# Nanobody designs against a Rhodobacterales helix-turn-helix regulator

The target is a helix-turn-helix transcriptional regulator from Rhodobacterales, or possibly one domain of it.

Target sequence: MTYIPALQALADPTRRALLDRLRLGPASAGRLAQGFRVSRPAVSQHLRVLVCAGLLDVSACGARRIYRLRPEGLEALRGYLDALCHDARMGTPPDAPPSA

Starting nanobody: QVQLQESGGGTVQPGGSLKLSCSAAPESGYSIDAAGWFRQAPGQEREFVAGINWDGGDTYYADSVKGRFTISRDNAMNAVYLQMNSVKAEDTAVYYCAALALRRSGSGSGYYLYWGQGTQVTVSS

In silico complex, binder last:
């Protein structure tokens, strides 16, 4: 799974704030919109982006949709960042050909 | 900024009870939106225990503590509590308070997550 959707989703400060709120437990879109200076439709659009990026799960609870963090959604991005950190610590290789 | 200070940790016998407290000290221009408790046992990753919305008071619990632990808050005192009942050996951990705070305006407005220093809970015979 590519890391790019998760990276793009995390670039937005509102989406990062929503993720931080969800670290403290699941919530509905209305609850997540509390304290934000954006409309509930705008919060719902951010949540759709996060779900499509694989960072959230959504389930029904009666008439409400409840959002929660999806742990698997960040694994590809973490793998990419770990590899980049590893290569940076090993320094720039000389003019050797890349490994297969 | 929001400073968080945990207290109430200590040693408790299996089946016993313990109440943890977390005092929040938000600076001017910050307000608390949600708070929660996490824990980390030696050699394990930190895990979510319980959370509470500051407005409305909705609560959420990890399956491993549901029915045994109760989270609550006092909005006037900016405090959050964790009542731990029927404790088990697997509840032994450092417990961390966390709070999500809103900085309302100016450069850097938005939500920020703050952590306390942790308080040790040890369940032993």
């Amino acid at each position: 799974m590519t890391y790019i959707p998760a990276l793009q989703a995390l670039a937005d400060p509102t989406r990062r704030a929503l993720l931080d709120r969800l670290r403290l437990g699941p919530a509905s879109a209305g609850r997540l919109a509390q304290g934000f200076r954006v409309s509930r439709p705008a919060v719902s659009q951010h949540l759709r982006v996060l779900v499509c990026a694989g960072l959230l799960d959504v389930s029904a609870c009666g008439a409400r949709r409840i959002y929660r963090l999806r742990p698997e959604g960040l694994e590809a991005l973490r793998g990419y960042l770990d590899a980049l950190c590893h290569d940076a610590r090993m320094g720039t290789p000389p003019d050797a050909p890349p490994s297969a | 900024q929001v400073q968080l200070q945990e207290s109430g940790g200590g040693t408790v016998q299996p089946g016993g009870s313990l109440k943890l407290s977390c005092s929040a000290a938000p600076e001017s221009g910050y307000s608390i939106d949600a708070a929660g408790w996490f824990r980390q046992a030696p050699g394990q990753e930190r895990e979510f225990v319980a959370g509470i919305n500051w407005d409305g008071g909705d609560t959420y619990y990890a399956d491993s503590v549901k029915g045994r632990f109760t989270i609550s808050r006092d909005n006037a005192m900016n405090a959050v509590y964790l009542q731990m009942n029927s404790v088990k050996a697997e509840d032994t951990a450092v417990y961390y308070c966390a709070a999500l705070a809103l900085r309302r305006s100016g450069s850097g407005s938005g939500y920020y997550l703050y952590w306390g220093q942790g308080t040790q809970v040890t369940v032993s015979s």

The site comprises target A17, D20, R21, R23, L24, R31, G35 and F36 in helices, G25 and P26 in a loop, and R64 on a strand. Both chains are numbered sequentially, without an antibody numbering scheme. All structures and outcomes here were computed, and none was tested by experiment.

## 1. Design with mutations at 33, 34, 51 and 111

D to E at position 33, A to V at 34, G to K at 51 and Y to T at 111 gave a predicted loss against the starting nanobody, which was retained. The variant could not be placed reliably. Binder A34 had rested against target R21 and L24, and binder Y111 against target A17 and F36. Crowding at 34 or losing the ring at 111 may have contributed.

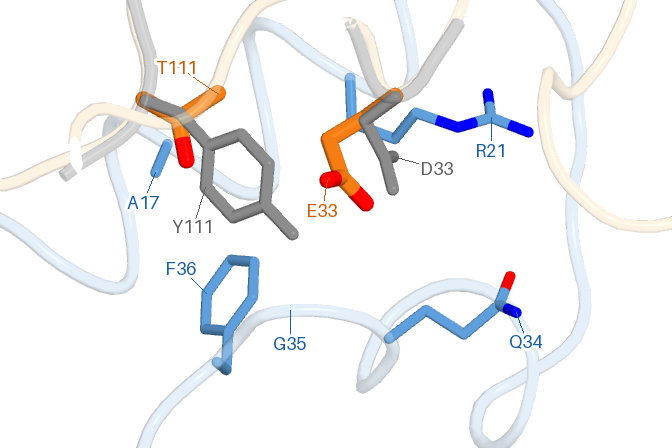
Y to T at 111 and D to E at 33, overlaid on the earlier pose near target A17, R21 and F36, with old side chains gray, new ones orange and target residues blue. These views use one predicted model apiece and draw its polar contacts as dashes; the discussion ignores those that don't recur across predictions.

## 2. Design with mutations at 53 and 55

With N to D at position 53 and D to Y at 55, the modelled interface improved, and this became the best design so far. In CDR2, N53 had hydrogen-bonded to target R21, whereas D53 formed salt bridges with both R21 and R31. Binder Y55 made no lasting contact, giving up the aspartate's hydrogen bonds to target R31 and Q34. The acid between the arginines is the likelier source of the gain.

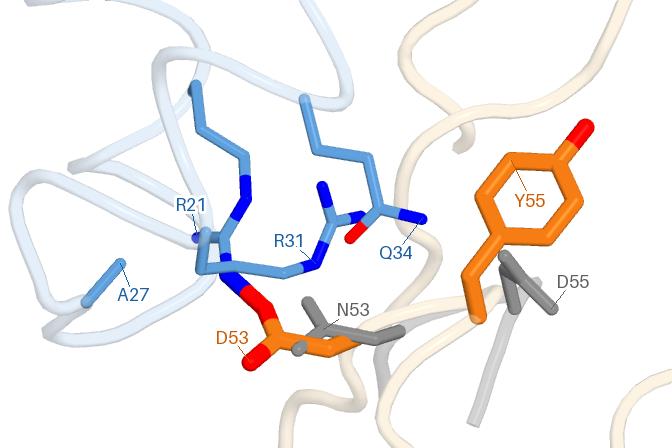
N to D at 53 and D to Y at 55, with target R21, R31 and Q34.

## 3. Design with mutations at 33 and 100

D to Q at position 33 and L to D at 100 caused a large predicted loss and were dropped. No dependable pose emerged. Binder D33 had touched target G35, and binder L100 had lain against target R21. An acid at 100 would remove nonpolar surface and might be repelled by nearby target D20.

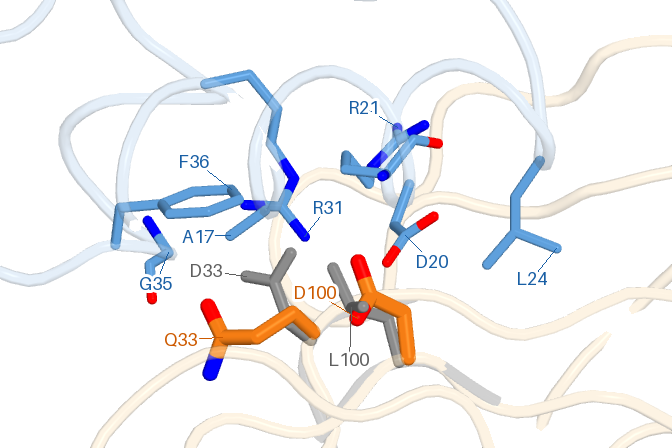
L to D at 100 and D to Q at 33, overlaid on the earlier pose near target D20, R21 and G35.

## 4. Design with mutations at 111 and 112

Y to W at position 111 and Y to E at 112 produced a predicted gain, and both were carried forward. In CDR3, W111 kept contact with target G35 and F36, though it lost the tyrosine's contact with A17 and its hydrogen bonds to the target backbone. The broader ring may cover this patch better. Binder position 112 had no steady contact before or after, but an indirect effect remains possible.

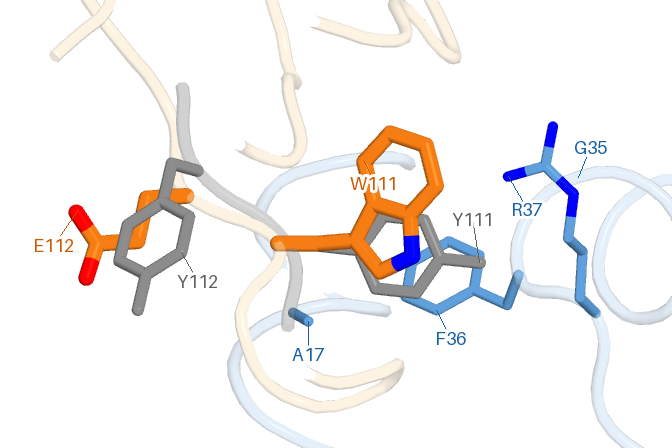
Y to W at 111 and Y to E at 112, with target A17, G35, F36 and R37.

## 5. Design with mutations at 35 and 60

After A to E at position 35 and Y to L at 60, the modelled interface deteriorated sharply, so neither was kept. The complex could not be modelled with confidence. Binder Y60 had covered target G25 and P26 and hydrogen-bonded to the P26 backbone, which a leucine side chain cannot do. Binder A35 had only grazed target L24, a poor partner for a charge.

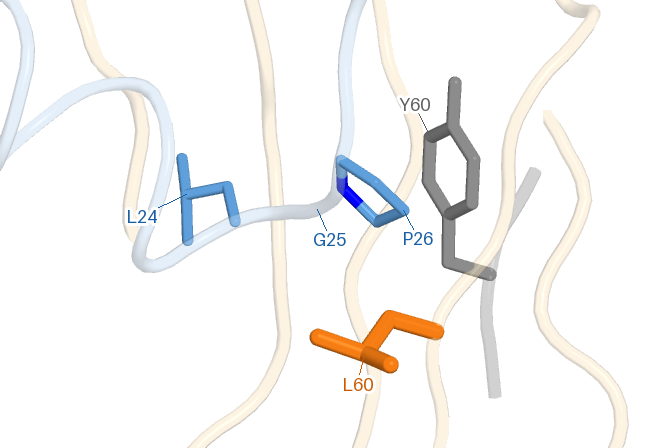
Y to L at 60, with target L24, G25 and P26.

## 6. Design with mutations at 56, 100, 101 and 107

G to K at position 56, L to F at 100, A to G at 101 and S to G at 107 gave what was expected to be a stronger binder, now the best design so far. Binder F100 kept the leucine's contacts with target D20, R21 and F36 and also reached A17, plausibly filling that surface better. Binder K56 leaned on target R31 but approached the like charge of R64. Neither new glycine made steady contact, and binder Y60 lost its hydrogen bond. No mutation was isolated as the cause.

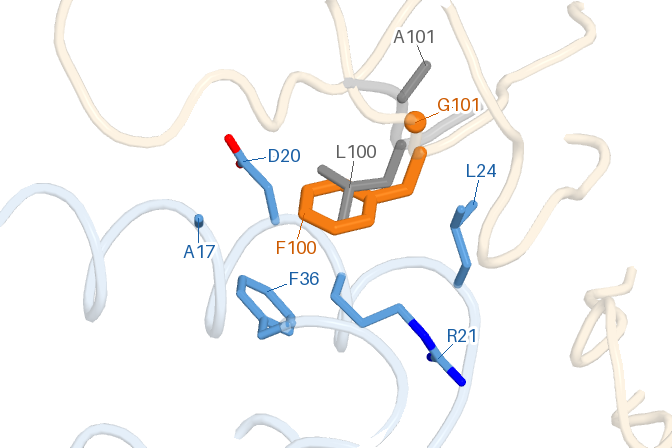
L to F at 100 and A to G at 101, with target A17, D20, R21 and F36.

## 7. Design with mutations at 110 and 111

A predicted loss followed G to Q at position 110 and W to Y at 111, and both were discarded. Binder Y111 regained hydrogen bonds to the backbone of target G35, F36 and R37, but no longer lay against G35. Together with design 4, this suggests that ring coverage matters more here than those bonds. Binder Q110 stayed off the target, although replacing glycine could have constrained the loop.

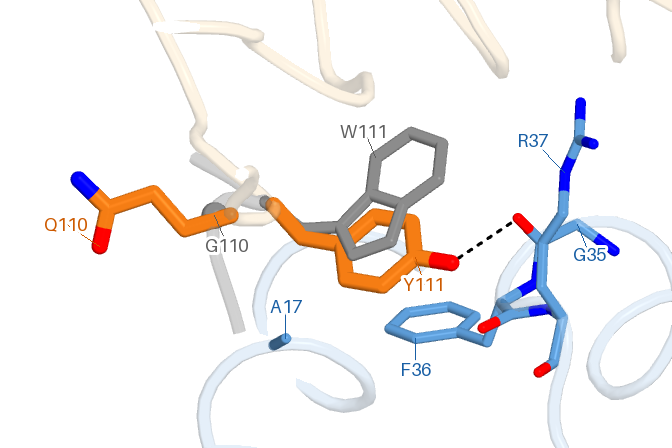
W to Y at 111 and G to Q at 110, with target G35, F36 and R37.

## 8. Design with mutations at 33, 36, 53 and 100

D to S at position 33, G to H at 36, D to V at 53 and F to N at 100 yielded what was expected to be a much weaker binder, and it was set aside. Its position on the target was unresolved. In the best design so far, binder D33 had joined D53 in salt bridges to target R21 and R31. Both acids and the ring at 100 disappeared together, while histidine added bulk near target L24.

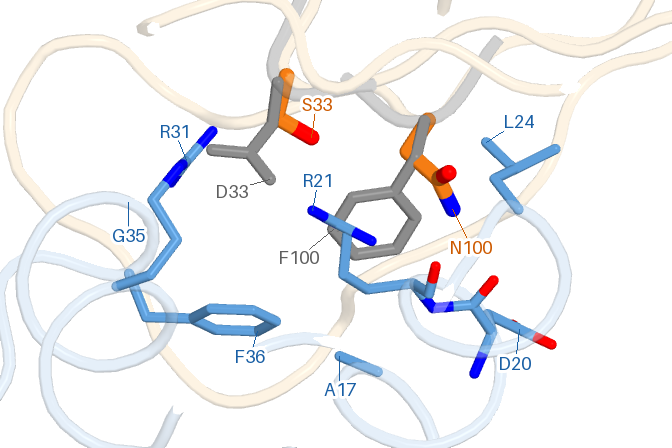
F to N at 100 and D to S at 33, overlaid on the earlier pose near target R21, R31 and F36.

## 9. Design with mutations at 33 and 60

The pair D to L at position 33 and Y to H at 60 brought a large predicted loss and was not adopted. Binder L33 touched target G35 but could not make the arginine salt bridges. Binder H60 contacted target P26 and hydrogen-bonded to its backbone, but no longer covered G25. A new salt bridge from binder D58 to target R31 apparently did not compensate.

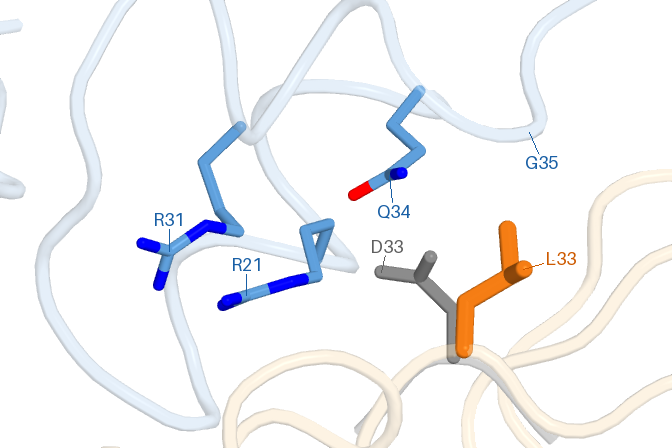
D to L at 33, with target R21, R31 and G35.

## 10. Design with mutations at 52 and 60

I to L at position 52 and Y to R at 60 made the modelled interface deteriorate markedly, and both were dropped. Binder position 52 only brushed target L24 in either form. Binder R60 lost the contacts with target G25 and P26 and sat near the like charge of R68, making it the more probable cause.

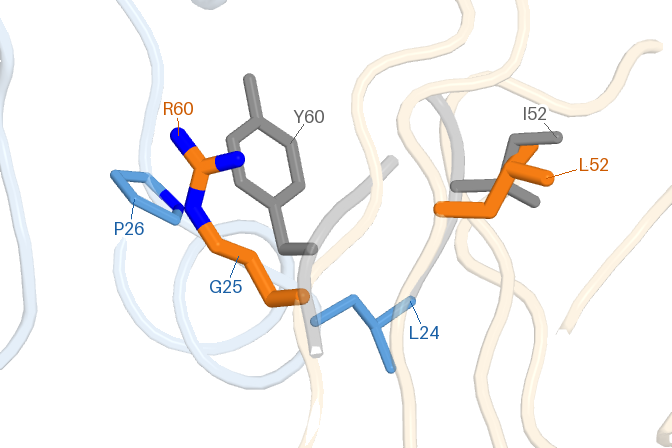
Y to R at 60 and I to L at 52, with target L24, G25 and P26.

## 11. Design with mutations at 53 and 60

With D to Q at position 53 and Y to W at 60, the predicted loss was large, and the best design so far stood. Binder W60 still covered target G25 and P26. Neutral Q53, however, scarcely reached target R21, and binder D33 also lost its hold on target R31. This points toward the missing charge, without clearing the tryptophan.

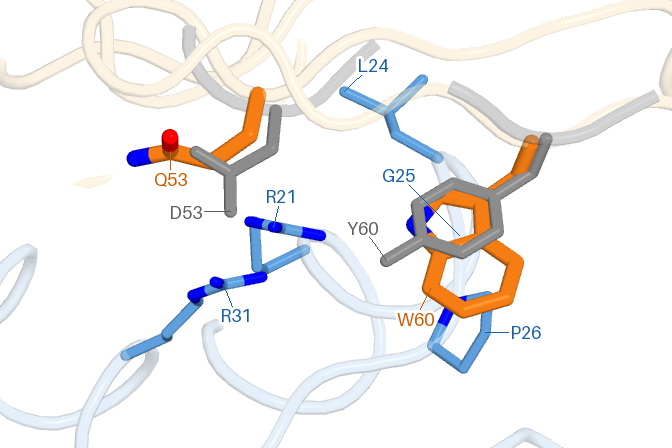
Y to W at 60 and D to Q at 53, with target R21, G25, P26 and R31.

## 12. Design with mutations at 34, 53, 100 and 111

A to E at position 34, D to S at 53, F to T at 100 and W to L at 111 led to a steep predicted loss, and none was retained. No trustworthy pose was found. The binder gave up an acid facing the target arginines and both rings that had met target F36, and gained a charge where A34 had touched target L24. Any of these could have mattered.

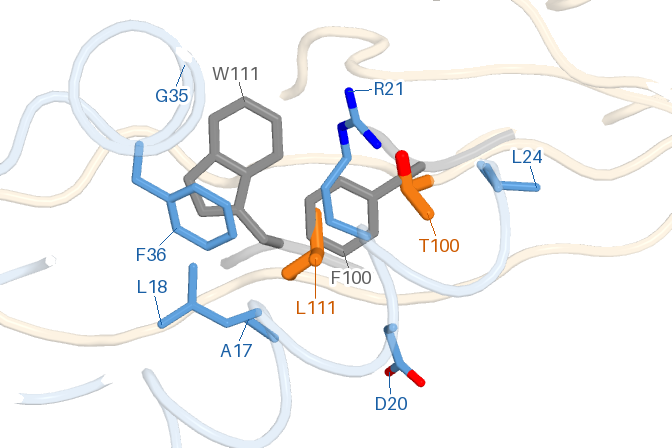
F to T at 100 and W to L at 111, overlaid on the earlier pose near target A17, R21, G35 and F36.

## 13. Design with mutations at 35 and 36

A to T at position 35 and G to Y at 36 gave a design expected to bind far more weakly, which was discarded. It could not be positioned reliably. Both original residues had only skimmed target L24, so lost contacts explain little. Larger side chains may have crowded the interface or disturbed the nanobody's fold.

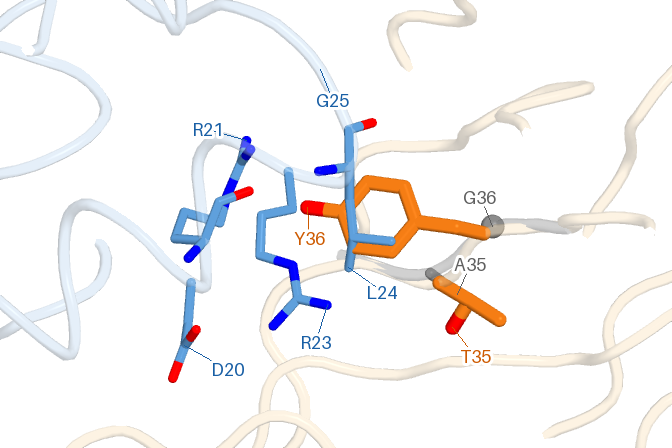
G to Y at 36 and A to T at 35, overlaid on the earlier pose near target R21, R23 and L24.

## 14. Design with mutations at 33 and 53

The mutations D to N at position 33 and D to Y at 53 caused the modelled interface to deteriorate severely and were not kept. Binder N33 hardly contacted target R21 and G35. Binder Y53 lay against target R31 and hydrogen-bonded to Q34 and the backbone of R31 and G35. Even with binder D58 pairing with target R31, these contacts seemed a poor substitute for the aspartates' salt bridges.

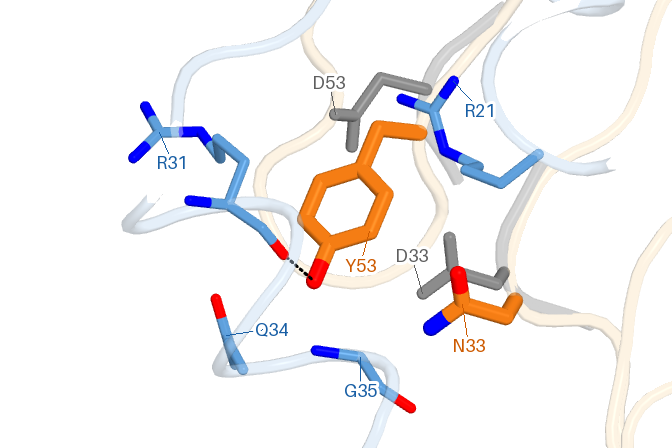
D to Y at 53 and D to N at 33, with target R21, R31, Q34 and G35.

## 15. Design with mutations at 56 and 98

K to E at position 56 and A to T at 98 left the modelled interface essentially unchanged, so the best design so far remained. Binder E56 still rested on target R31 and removed the like-charge approach to R64, suggesting that charge matters little at this position. Binder T98, like the alanine, only grazed target L24.

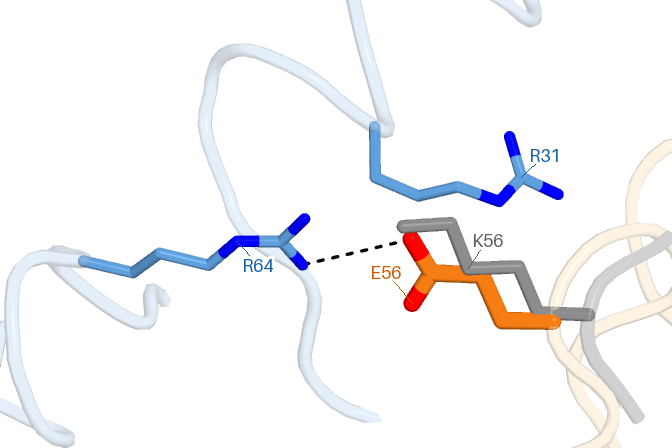
K to E at 56, with target R31 and R64.

## 16. Design with mutations at 33 and 60

D to S at position 33 and Y to E at 60 resulted in a large predicted loss and were left out. Binder S33 touched target G35 in place of the salt bridges to R21 and R31. Binder E60 reached target P26 but not G25. The added acid apparently could not replace the one at 33, although losing the ring may also have hurt.

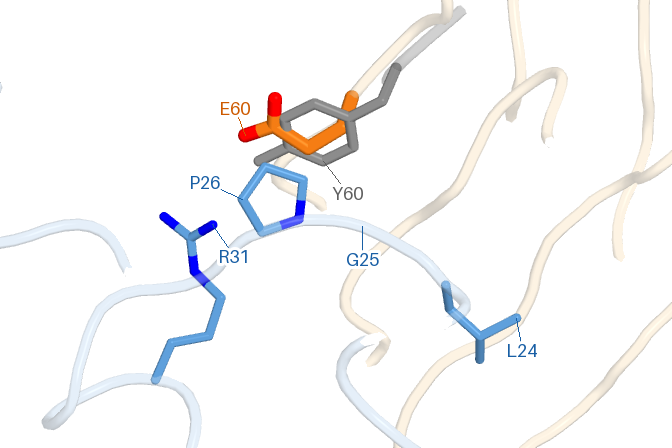
Y to E at 60, with target G25, P26 and R31.

## The final design

Design 6, which also carried the mutations of designs 2 and 4, was the best overall. It was expected to be a much stronger binder than the starting nanobody, though its interface was modelled with only moderate confidence.

Final sequence: QVQLQESGGGTVQPGGSLKLSCSAAPESGYSIDAAGWFRQAPGQEREFVAGIDWYKGDTYYADSVKGRFTISRDNAMNAVYLQMNSVKAEDTAVYYCAAFGLRRSGGGSGWELYWGQGTQVTVSS

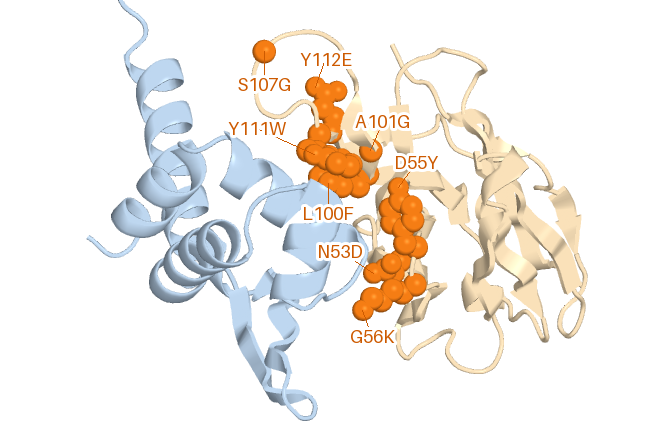
The whole final complex, with the target pale blue, the binder pale orange and side chains that differ from the start as orange spheres.

## What this target wants from a binder

The predictions favored aspartates at binder positions 33 and 53, both paired with target R21 and R31. They also favored aromatic rings: F100 against target A17, D20, R21 and F36, W111 over G35 and F36, and Y60 over G25 and P26. Binder A34, F38, F48 and L113 gave target L24 nonpolar surroundings, while position 56 appeared to accept either charge.

The predictions argued against neutralizing either aspartate, putting small polar residues at 100, replacing Y60, or enlarging binder positions 34 to 36. Extra hydrogen bonds did not appear to make up for lost salt bridges or ring contacts. Because every design combined mutations, these preferences for individual positions remain inferences.